# Editing a nanobody against a Xenorhabdus phage integrase domain protein

The target was a phage integrase N-terminal SAM-like domain-containing protein from Xenorhabdus, possibly just one domain of it: MSRGKNNMLHTAEAHSWEALLEEYFFSHILRPDTEWSYRKVTRGFIRFMGEAASPAQITHRDVLRWRRHLLVEKKQSSHTWNNKVAHLRAIFNFGMAQKLLPHTDNPFNHAVVKKEKKKKKILSQ

The starting binder was a nanobody (VHH): QVQLVESGGGLVQVGGSLRLSCVVSGSNFSDSGVGWYRQAPGKRREMVADITYDDRTAYAGSVKGRFTISRDNAKKTSYLQMNNVKPEDTGVYYCRLFGLDEYWGQGTQVTVSS

The two are predicted to dock like this:
């Protein structure tokens, strides 16, 4: 069965997660364990969204729904979540810069959660 | 507990139509995407169609233009309308629920005969 070859002439450059990732890793020299981490994070997001959510169609709302799922339902730490955001934000910044993605604003921007505040030393007089 | 029940399978003639249903219970259906998959004997399970929580759809190339996925959040149900069926559409059709842990139904048999 042939994959949809005839629709690649128009807007197909980043309609595939596989194509986006392969371009990213071709363009970046990463340690093998770093590349594996990026692939694992991306697979997790695809598993959450399903195949109908191509990279070009991802919205900030999709990212916030994933955040709620991971932090509230799966009880992952904010540190783990912020790392996942950083991975996908880097991939999407690359895709936008290379015109592989149509976004004008990265959907992974403003998705991190605040870390615990350091206690300030109280300055008394 | 989440449960998915497929129905609507059966025998259908080549060129005919069939509508499958996947009823979901025990979940927040409106927040989850739904996928339909099929498995023919001796083959691995393959994607047929997906629909997101907000009605974005994708289809396998082999069924595009012939099958339509839809959802009805009030009935917690996804539908797969199969038109102009072909012998290669024969198999067990499964639904799955995205967004939480991966959930599968037990499947419904579709058999296309000439």
């Amino acid at each position: 069965m042939s994959r949809g070859k005839n629709n690649m002439l128009h807007t197909a450059e980043a309609h595939s997660w596989e194509a986006l990732l392969e371009e990213y890793f071709f363009s970046h020299i990463l340690r093998p364990d770093t590349e594996w981490s990026y692939r694992k994070v991306t697979r997790g997001f695809i598993r959450f969204m399903g195949e109908a959510a191509s990279p070009a169609q991802i919205t900030h709302r999709d990212v916030l729904r994933w955040r709620r799922h991971l932090l509230v339902e799966k009880k992952q730490s904010s540190h783990t979540w912020n790392n996942k955001v950083a991975h996908l934000r880097a991939i999407f910044n690359f895709g936008m810069a290379q015109k592989l993605l149509p976004h004008t604003d990265n959907p992974f921007n403003h998705a991190v959660v605040k870390k615990e505040k350091k206690k300030k030393k109280i300055l008394s007089q | 507990q989440v449960q998915l029940v497929e129905s609507g399978g059966g025998l259908v003639q080549v060129g005919g139509s069939l509508r499958l249903s996947c009823v979901v219970s025990g979940s927040n259906f409106s927040d989850s995407g739904v996928g339909w998959y099929r498995q023919a004997p001796g083959k691995r399970r393959e994607m047929v169609a997906d629909i997101t929580y907000d009605d974005r759809t994708a289809y396998a190339g082999s069924v595009k233009g012939r099958f339509t996925i839809s959802r009805d959040n009030a009935k917690k149900t996804s539908y797969l309308q199969m038109n102009n069926v072909k012998p290669e559409d024969t198999g067990v059709y499964y639904c799955r629920l995205f967004g939480l842990d991966e959930y599968w139904g037990q499947g419904t048999q579709v058999t296309v005969s000439s």

All structures and binding effects described here were computed, and none was measured. Residues are numbered sequentially along each chain, not by an antibody scheme.

The site comprised a target loop, Gly50 to Ala53, and nearby, mostly helical residues, including Arg47, Phe48, Met49, Gln57, Asp62, Arg65, His69 and Lys74. Of the nanobody's three binding loops, CDR1 reached target Arg65, CDR2 faced Glu51, Ala52, Gln57, Asp62 and Arg65, and CDR3 met Gly50, His69 and Lys74. Each round edited the best design so far.

## Round 1: Y53A

Y53A was predicted to diminish binding greatly and was discarded. In CDR2, binder Tyr53 had hydrogen-bonded to target Asp62 and rested against Arg65. Alanine lacks both the hydroxyl and the ring, a plausible explanation, although the variant could not be placed reliably on the target.

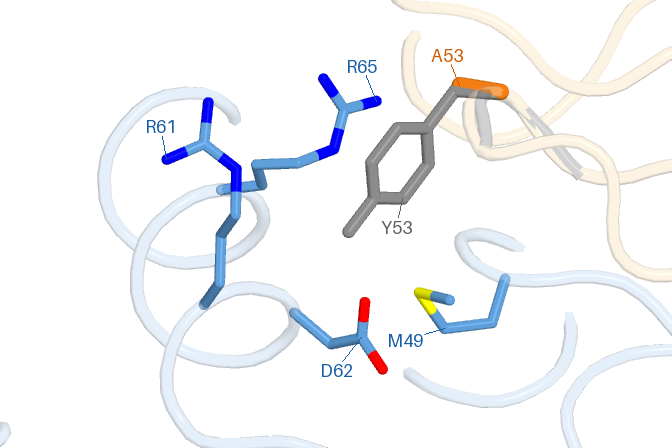
Y53A is laid onto the earlier pose, with the old side chain gray, the new one orange, and target Met49, Arg61, Asp62 and Arg65 blue. The close-ups each come from a single predicted structure, whose polar contacts are dashed; some don't hold up in repeat predictions, and the text doesn't count them.

## Round 2: F98G

F98G, in CDR3, was predicted to be harmful and was dropped. Binder Phe98 had lain against target Gly50, whereas glycine only grazed Phe48. Binder Thr52 gained contact with target Ala53, but binder Gly99 lost its backbone hydrogen bond to target His69. Removing the side chain may have left the loop less well supported.

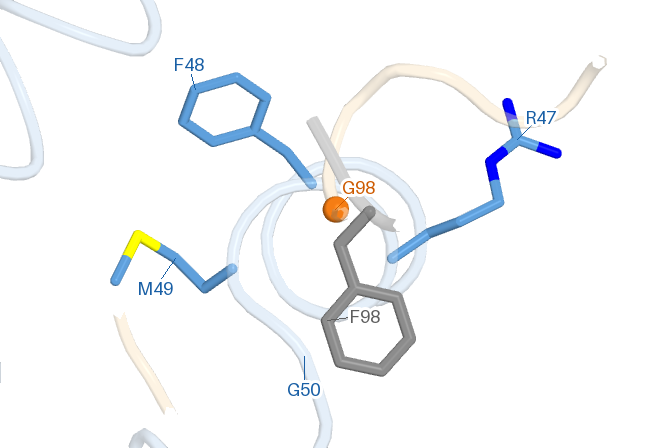
F98G is shown beside target Arg47, Phe48, Met49 and Gly50.

## Round 3: F98N

F98N was predicted to boost binding, giving a new best design so far. Asparagine only brushed target residues Arg47 to Gly50, but neighboring binder Gly99 exchanged its bond to target His69 for a hydrogen bond with the backbone of target Arg47. A small polar side chain may have let the two backbones meet.

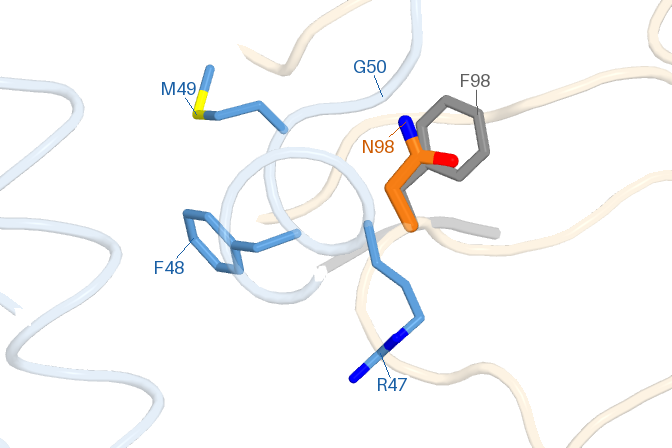
F98N appears with target Arg47, Phe48, Met49 and Gly50.

## Round 4: R56K

R56K was predicted to be very harmful, so arginine stayed. In CDR2, binder Arg56 had formed a salt bridge with target Asp62 and a hydrogen bond to the Gln57 backbone. Lysine still touched Gln57 but made neither bond, and binder Asp31 lost a salt bridge to target Arg65. Positive charge alone seemed insufficient, perhaps because arginine's broad guanidinium group can engage two partners at once.

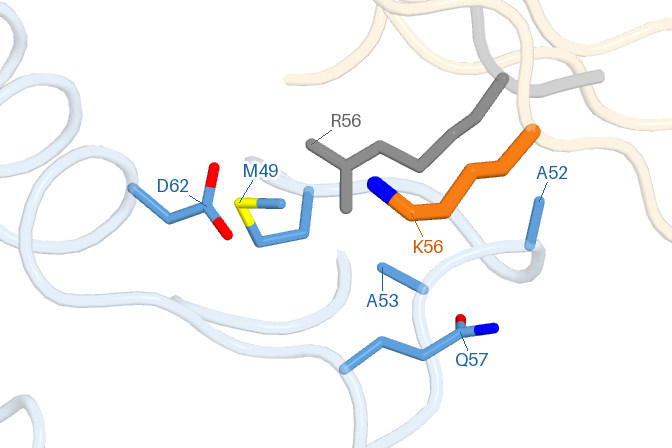
R56K is shown near target Ala52, Ala53, Gln57 and Asp62.

## Round 5: N98W + E102T

N98W + E102T was predicted to be harmless but no improvement, and was not kept. Binder Trp98 settled against target Arg47, Gly50 and Glu51, while binder position 102 traded a faint contact with target Lys74 for one with Arg47. Elsewhere, binder Tyr53 and Leu100 gained packing, and binder Met47 and Asp50 lost some. These changes may have cancelled, but neither edit was tested alone.

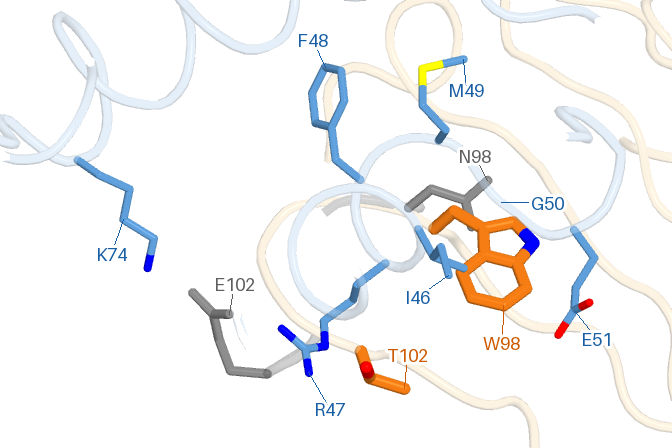
N98W + E102T is drawn with target residues including Arg47, Gly50, Glu51 and Lys74.

## Round 6: D50Y + L100S

D50Y + L100S was predicted to diminish binding sharply and was set aside. Binder Asp50, in CDR2, had hydrogen-bonded to the backbone of target Glu51 and Ala52, while Leu100, in CDR3, had scarcely reached target His69. The variant yielded no dependable pose. Replacing a compact carboxylate with a bulky ring was the likelier cause, though the serine could have contributed.

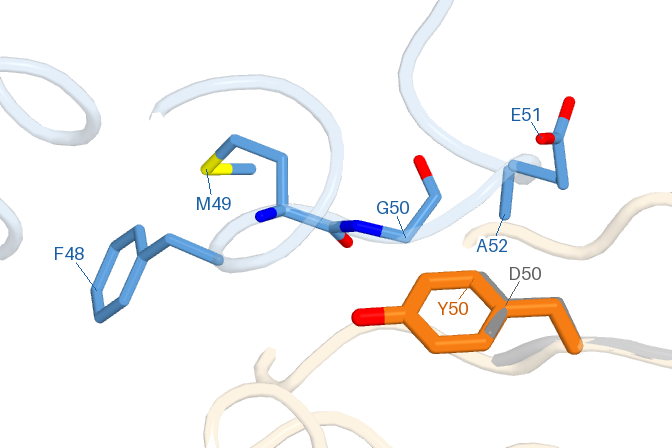
D50Y is overlaid on the earlier pose beside target Gly50, Glu51 and Ala52.

## Round 7: D31G + N98I

Together, D31G + N98I were predicted to be harmful, and neither was retained. In CDR1, binder position 31 went from a salt bridge with target Arg65 to a backbone hydrogen bond. Binder Ile98 pressed against target Met49 and Gly50, and binder Gly99 regained its bond to target His69. However, binder Asp50 lost its contact with target Gly50 and its bond to Ala52. Either edit could have been responsible.

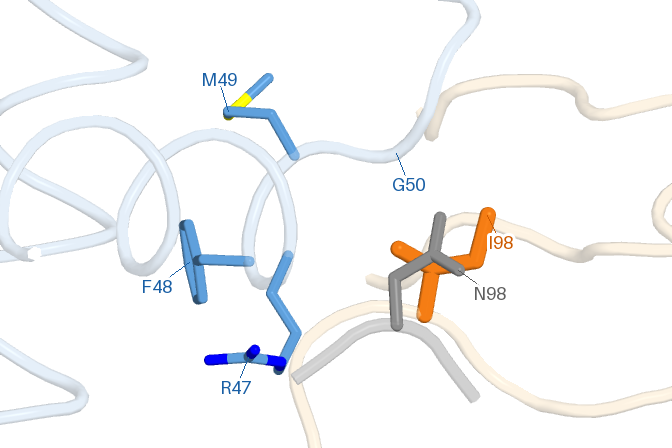
N98I is shown against target Arg47, Phe48, Met49 and Gly50.

## Round 8: A58L + N98S

A58L + N98S was predicted to be helpful, and both edits were carried forward. At binder position 58 in CDR2, alanine had contacted target Ala52, and the longer leucine reached Glu51 too, although binder Met47 lost its own contact there. Binder Ser98 replaced asparagine's light touches with a hydrogen bond to the target Phe48 backbone. The gain could have come from the packing, the bond or both.

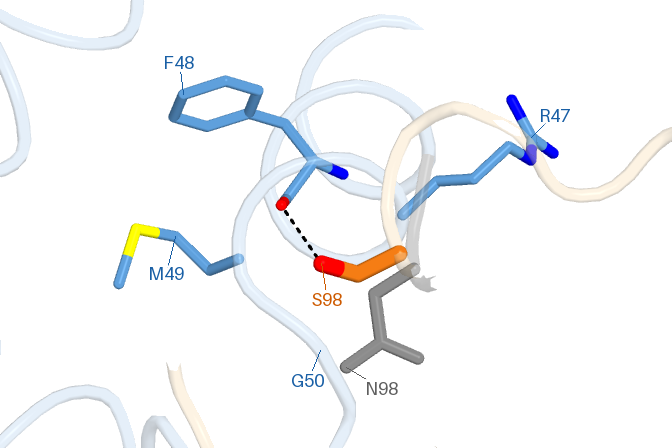
N98S is shown near target Arg47 to Gly50, with the old binder laid onto the new pose.

## Round 9: Y53A

On this background, Y53A was again predicted to be very harmful and was rejected. Binder Tyr53 had been lying against target Met49 and Arg65 while bonding to Asp62. With alanine, no trustworthy pose emerged, suggesting that the improvements elsewhere had not reduced the dependence on tyrosine.

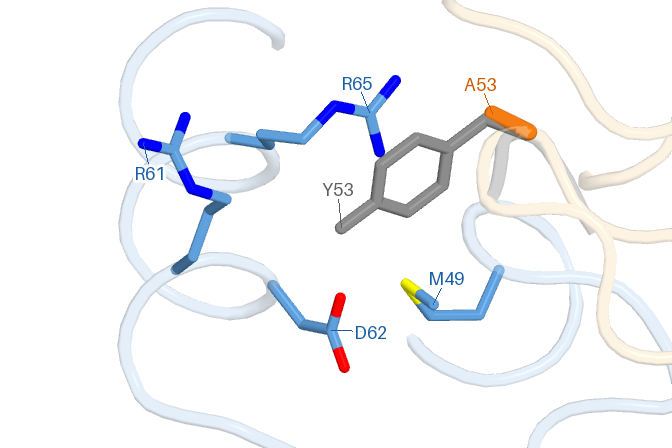
Y53A is superimposed on the earlier pose among target Met49, Arg61, Asp62 and Arg65.

## Round 10: G99F

G99F was predicted to diminish binding, so glycine remained. Binder Gly99 had bonded backbone to backbone with target Arg47, whereas phenylalanine leaned on target Phe48 and His69. Glycine can adopt backbone angles that other residues disfavor, and the aromatic contacts apparently did not repay the lost bond.

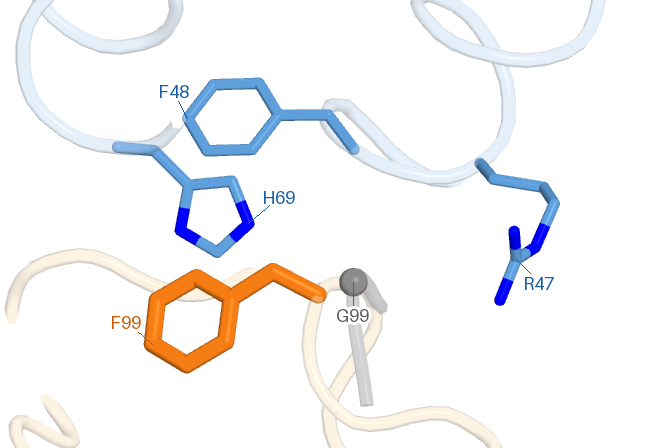
G99F appears beside target Arg47, Phe48 and His69.

## Round 11: T52W

T52W was predicted to diminish binding severely and was discarded. In CDR2, binder Thr52 had fitted against target Ala52 and Ala53. The tryptophan variant had no reliable placement, possibly because its large ring could not fit so close to the target loop.

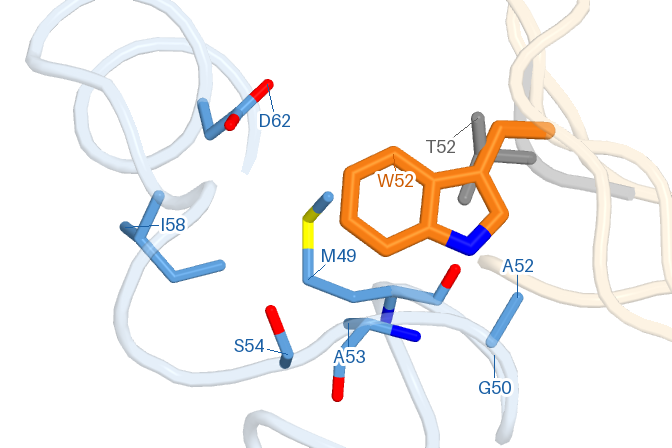
T52W is drawn with target residues including Met49, Ala52, Ala53 and Ile58.

## Round 12: S98I

S98I was predicted to be harmful and was not adopted. Binder Ser98's hydrogen bond to the target Phe48 backbone gave way to packing against Gly50. Binder Asp50 also lost its packing against target Glu51 and Ala52 and its bond to Ala52. That bond had disappeared in round 7 too, suggesting that the branched isoleucine disturbed CDR2's grip.

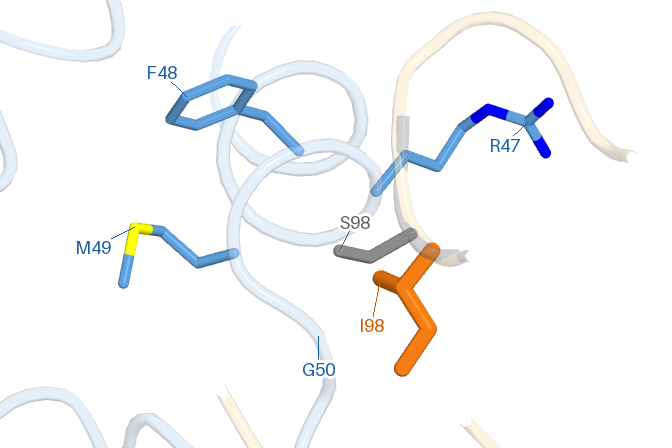
S98I is shown alongside target Arg47, Phe48, Met49 and Gly50.

## Round 13: S98F

S98F, a return to the starting residue, was predicted to diminish binding, and serine stayed. The ring covered target Met49 and Gly50, but serine's bond to target Phe48 vanished, as did binder Gly99's bond to target Arg47. As in round 3, backbone hydrogen bonding seemed worth more than phenylalanine's packing.

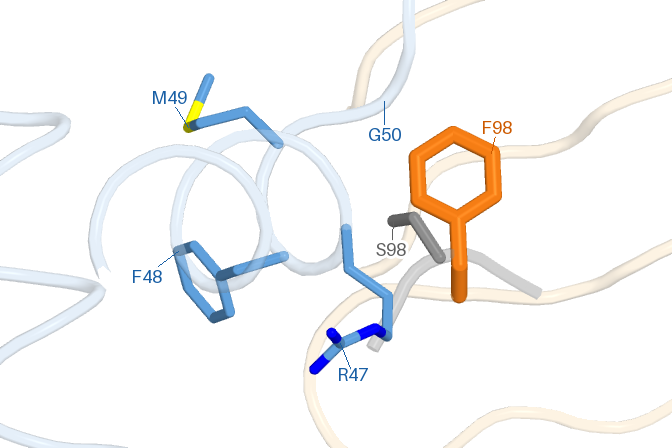
S98F is pictured with target Arg47, Phe48, Met49 and Gly50.

## Round 14: D50Q

D50Q was predicted to be very harmful and was dropped. Binder Asp50 had nestled against target Gly50, Glu51 and Ala52, bonding to the backbone of the latter two. Glutamine kept only the Ala52 bond. A short, charged carboxylate is well suited to accepting bonds from adjacent backbone NH groups, and the longer, neutral amide probably matched them poorly.

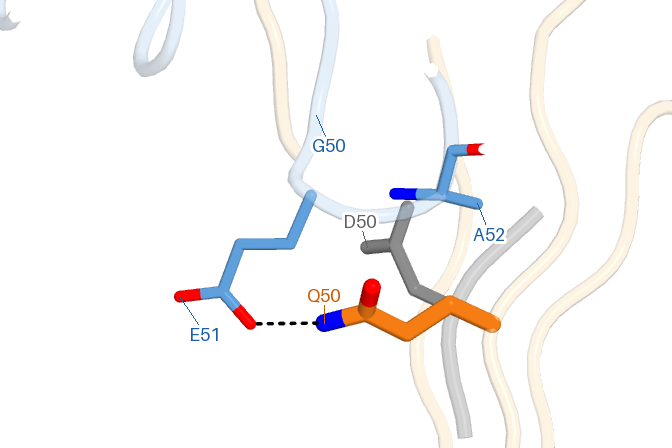
D50Q is shown facing target Gly50, Glu51 and Ala52.

## Round 15: L100G

L100G was predicted to boost binding and joined the best design so far. Binder Leu100 had made no lasting target contact, and glycine only skimmed target Phe48 and His69. Nearby, binder Gly99 switched its backbone partner from target Arg47 to Phe48. Binder Arg96 gained a hydrogen bond to the target Arg47 backbone, despite bringing two positive charges together. Added flexibility may have let CDR3 settle more favorably.

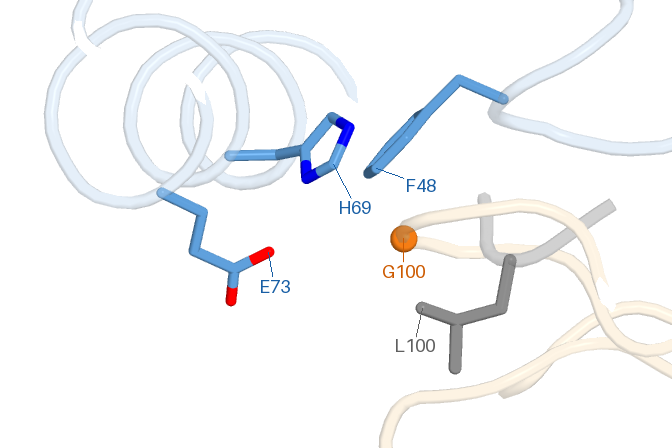
L100G is shown near target Phe48, His69 and Glu73, with the old binder laid onto the new pose.

## Round 16: D50E + R96L

D50E + R96L was predicted to diminish binding greatly and was not kept. Binder Glu50 preserved the bonds to the target Glu51 and Ala52 backbone but lost aspartate's close packing. Binder Leu96 gave up arginine's bond to target Arg47 and found no stable partner. The longer acid, the missing arginine or both could explain the loss.

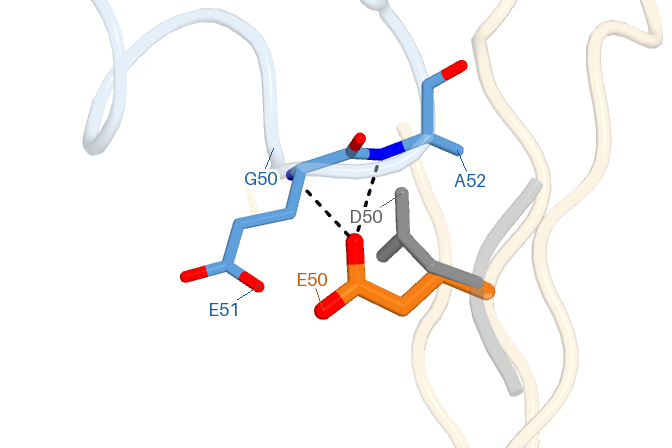
D50E appears with target Gly50, Glu51 and Ala52.

## The final design

The overall best design came from round 15: QVQLVESGGGLVQVGGSLRLSCVVSGSNFSDSGVGWYRQAPGKRREMVADITYDDRTLYAGSVKGRFTISRDNAKKTSYLQMNNVKPEDTGVYYCRLSGGDEYWGQGTQVTVSS

It differed from the start by A58L + F98S + L100G and was predicted to bind far better, with a confidently modelled interface.

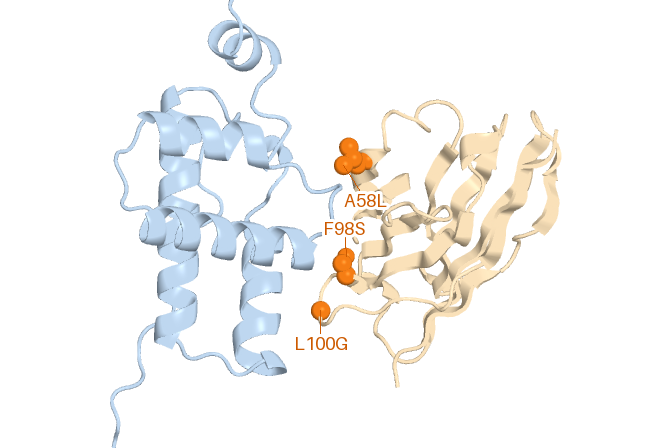
The final complex shows the target in pale blue and the binder in pale orange, with side chains changed from the start as orange spheres.

## What this target wants from a binder

The predictions favored a closely fitted CDR2. They called for a short acid, Asp50, against the target loop's backbone and a compact Thr52 beside it. Binder Tyr53 and Arg56 both engaged target Asp62, and even lysine could not replace that arginine. Every variant that altered these four positions fared far worse.

In CDR3, the predictions favored a small polar residue at 98 and glycines at 99 and 100, apparently helping binder Gly99 and Arg96 reach the target backbone. Ser98's own hydrogen bond was not among the final contacts, so its role may have been indirect. Binder Leu58 packed against the target loop, and binder Asp101 and Glu102 formed salt bridges with target Lys74 and Arg47, respectively, though none of these contributions was isolated.

The predictions argued against longer side chains at binder positions 50 and 52, phenylalanine at 99, and glycine, isoleucine or phenylalanine at 98. Tryptophan at 98 was tolerated alongside E102T, so size alone was not the rule. Extra packing was generally a poor trade when it cost hydrogen bonds to the target's backbone.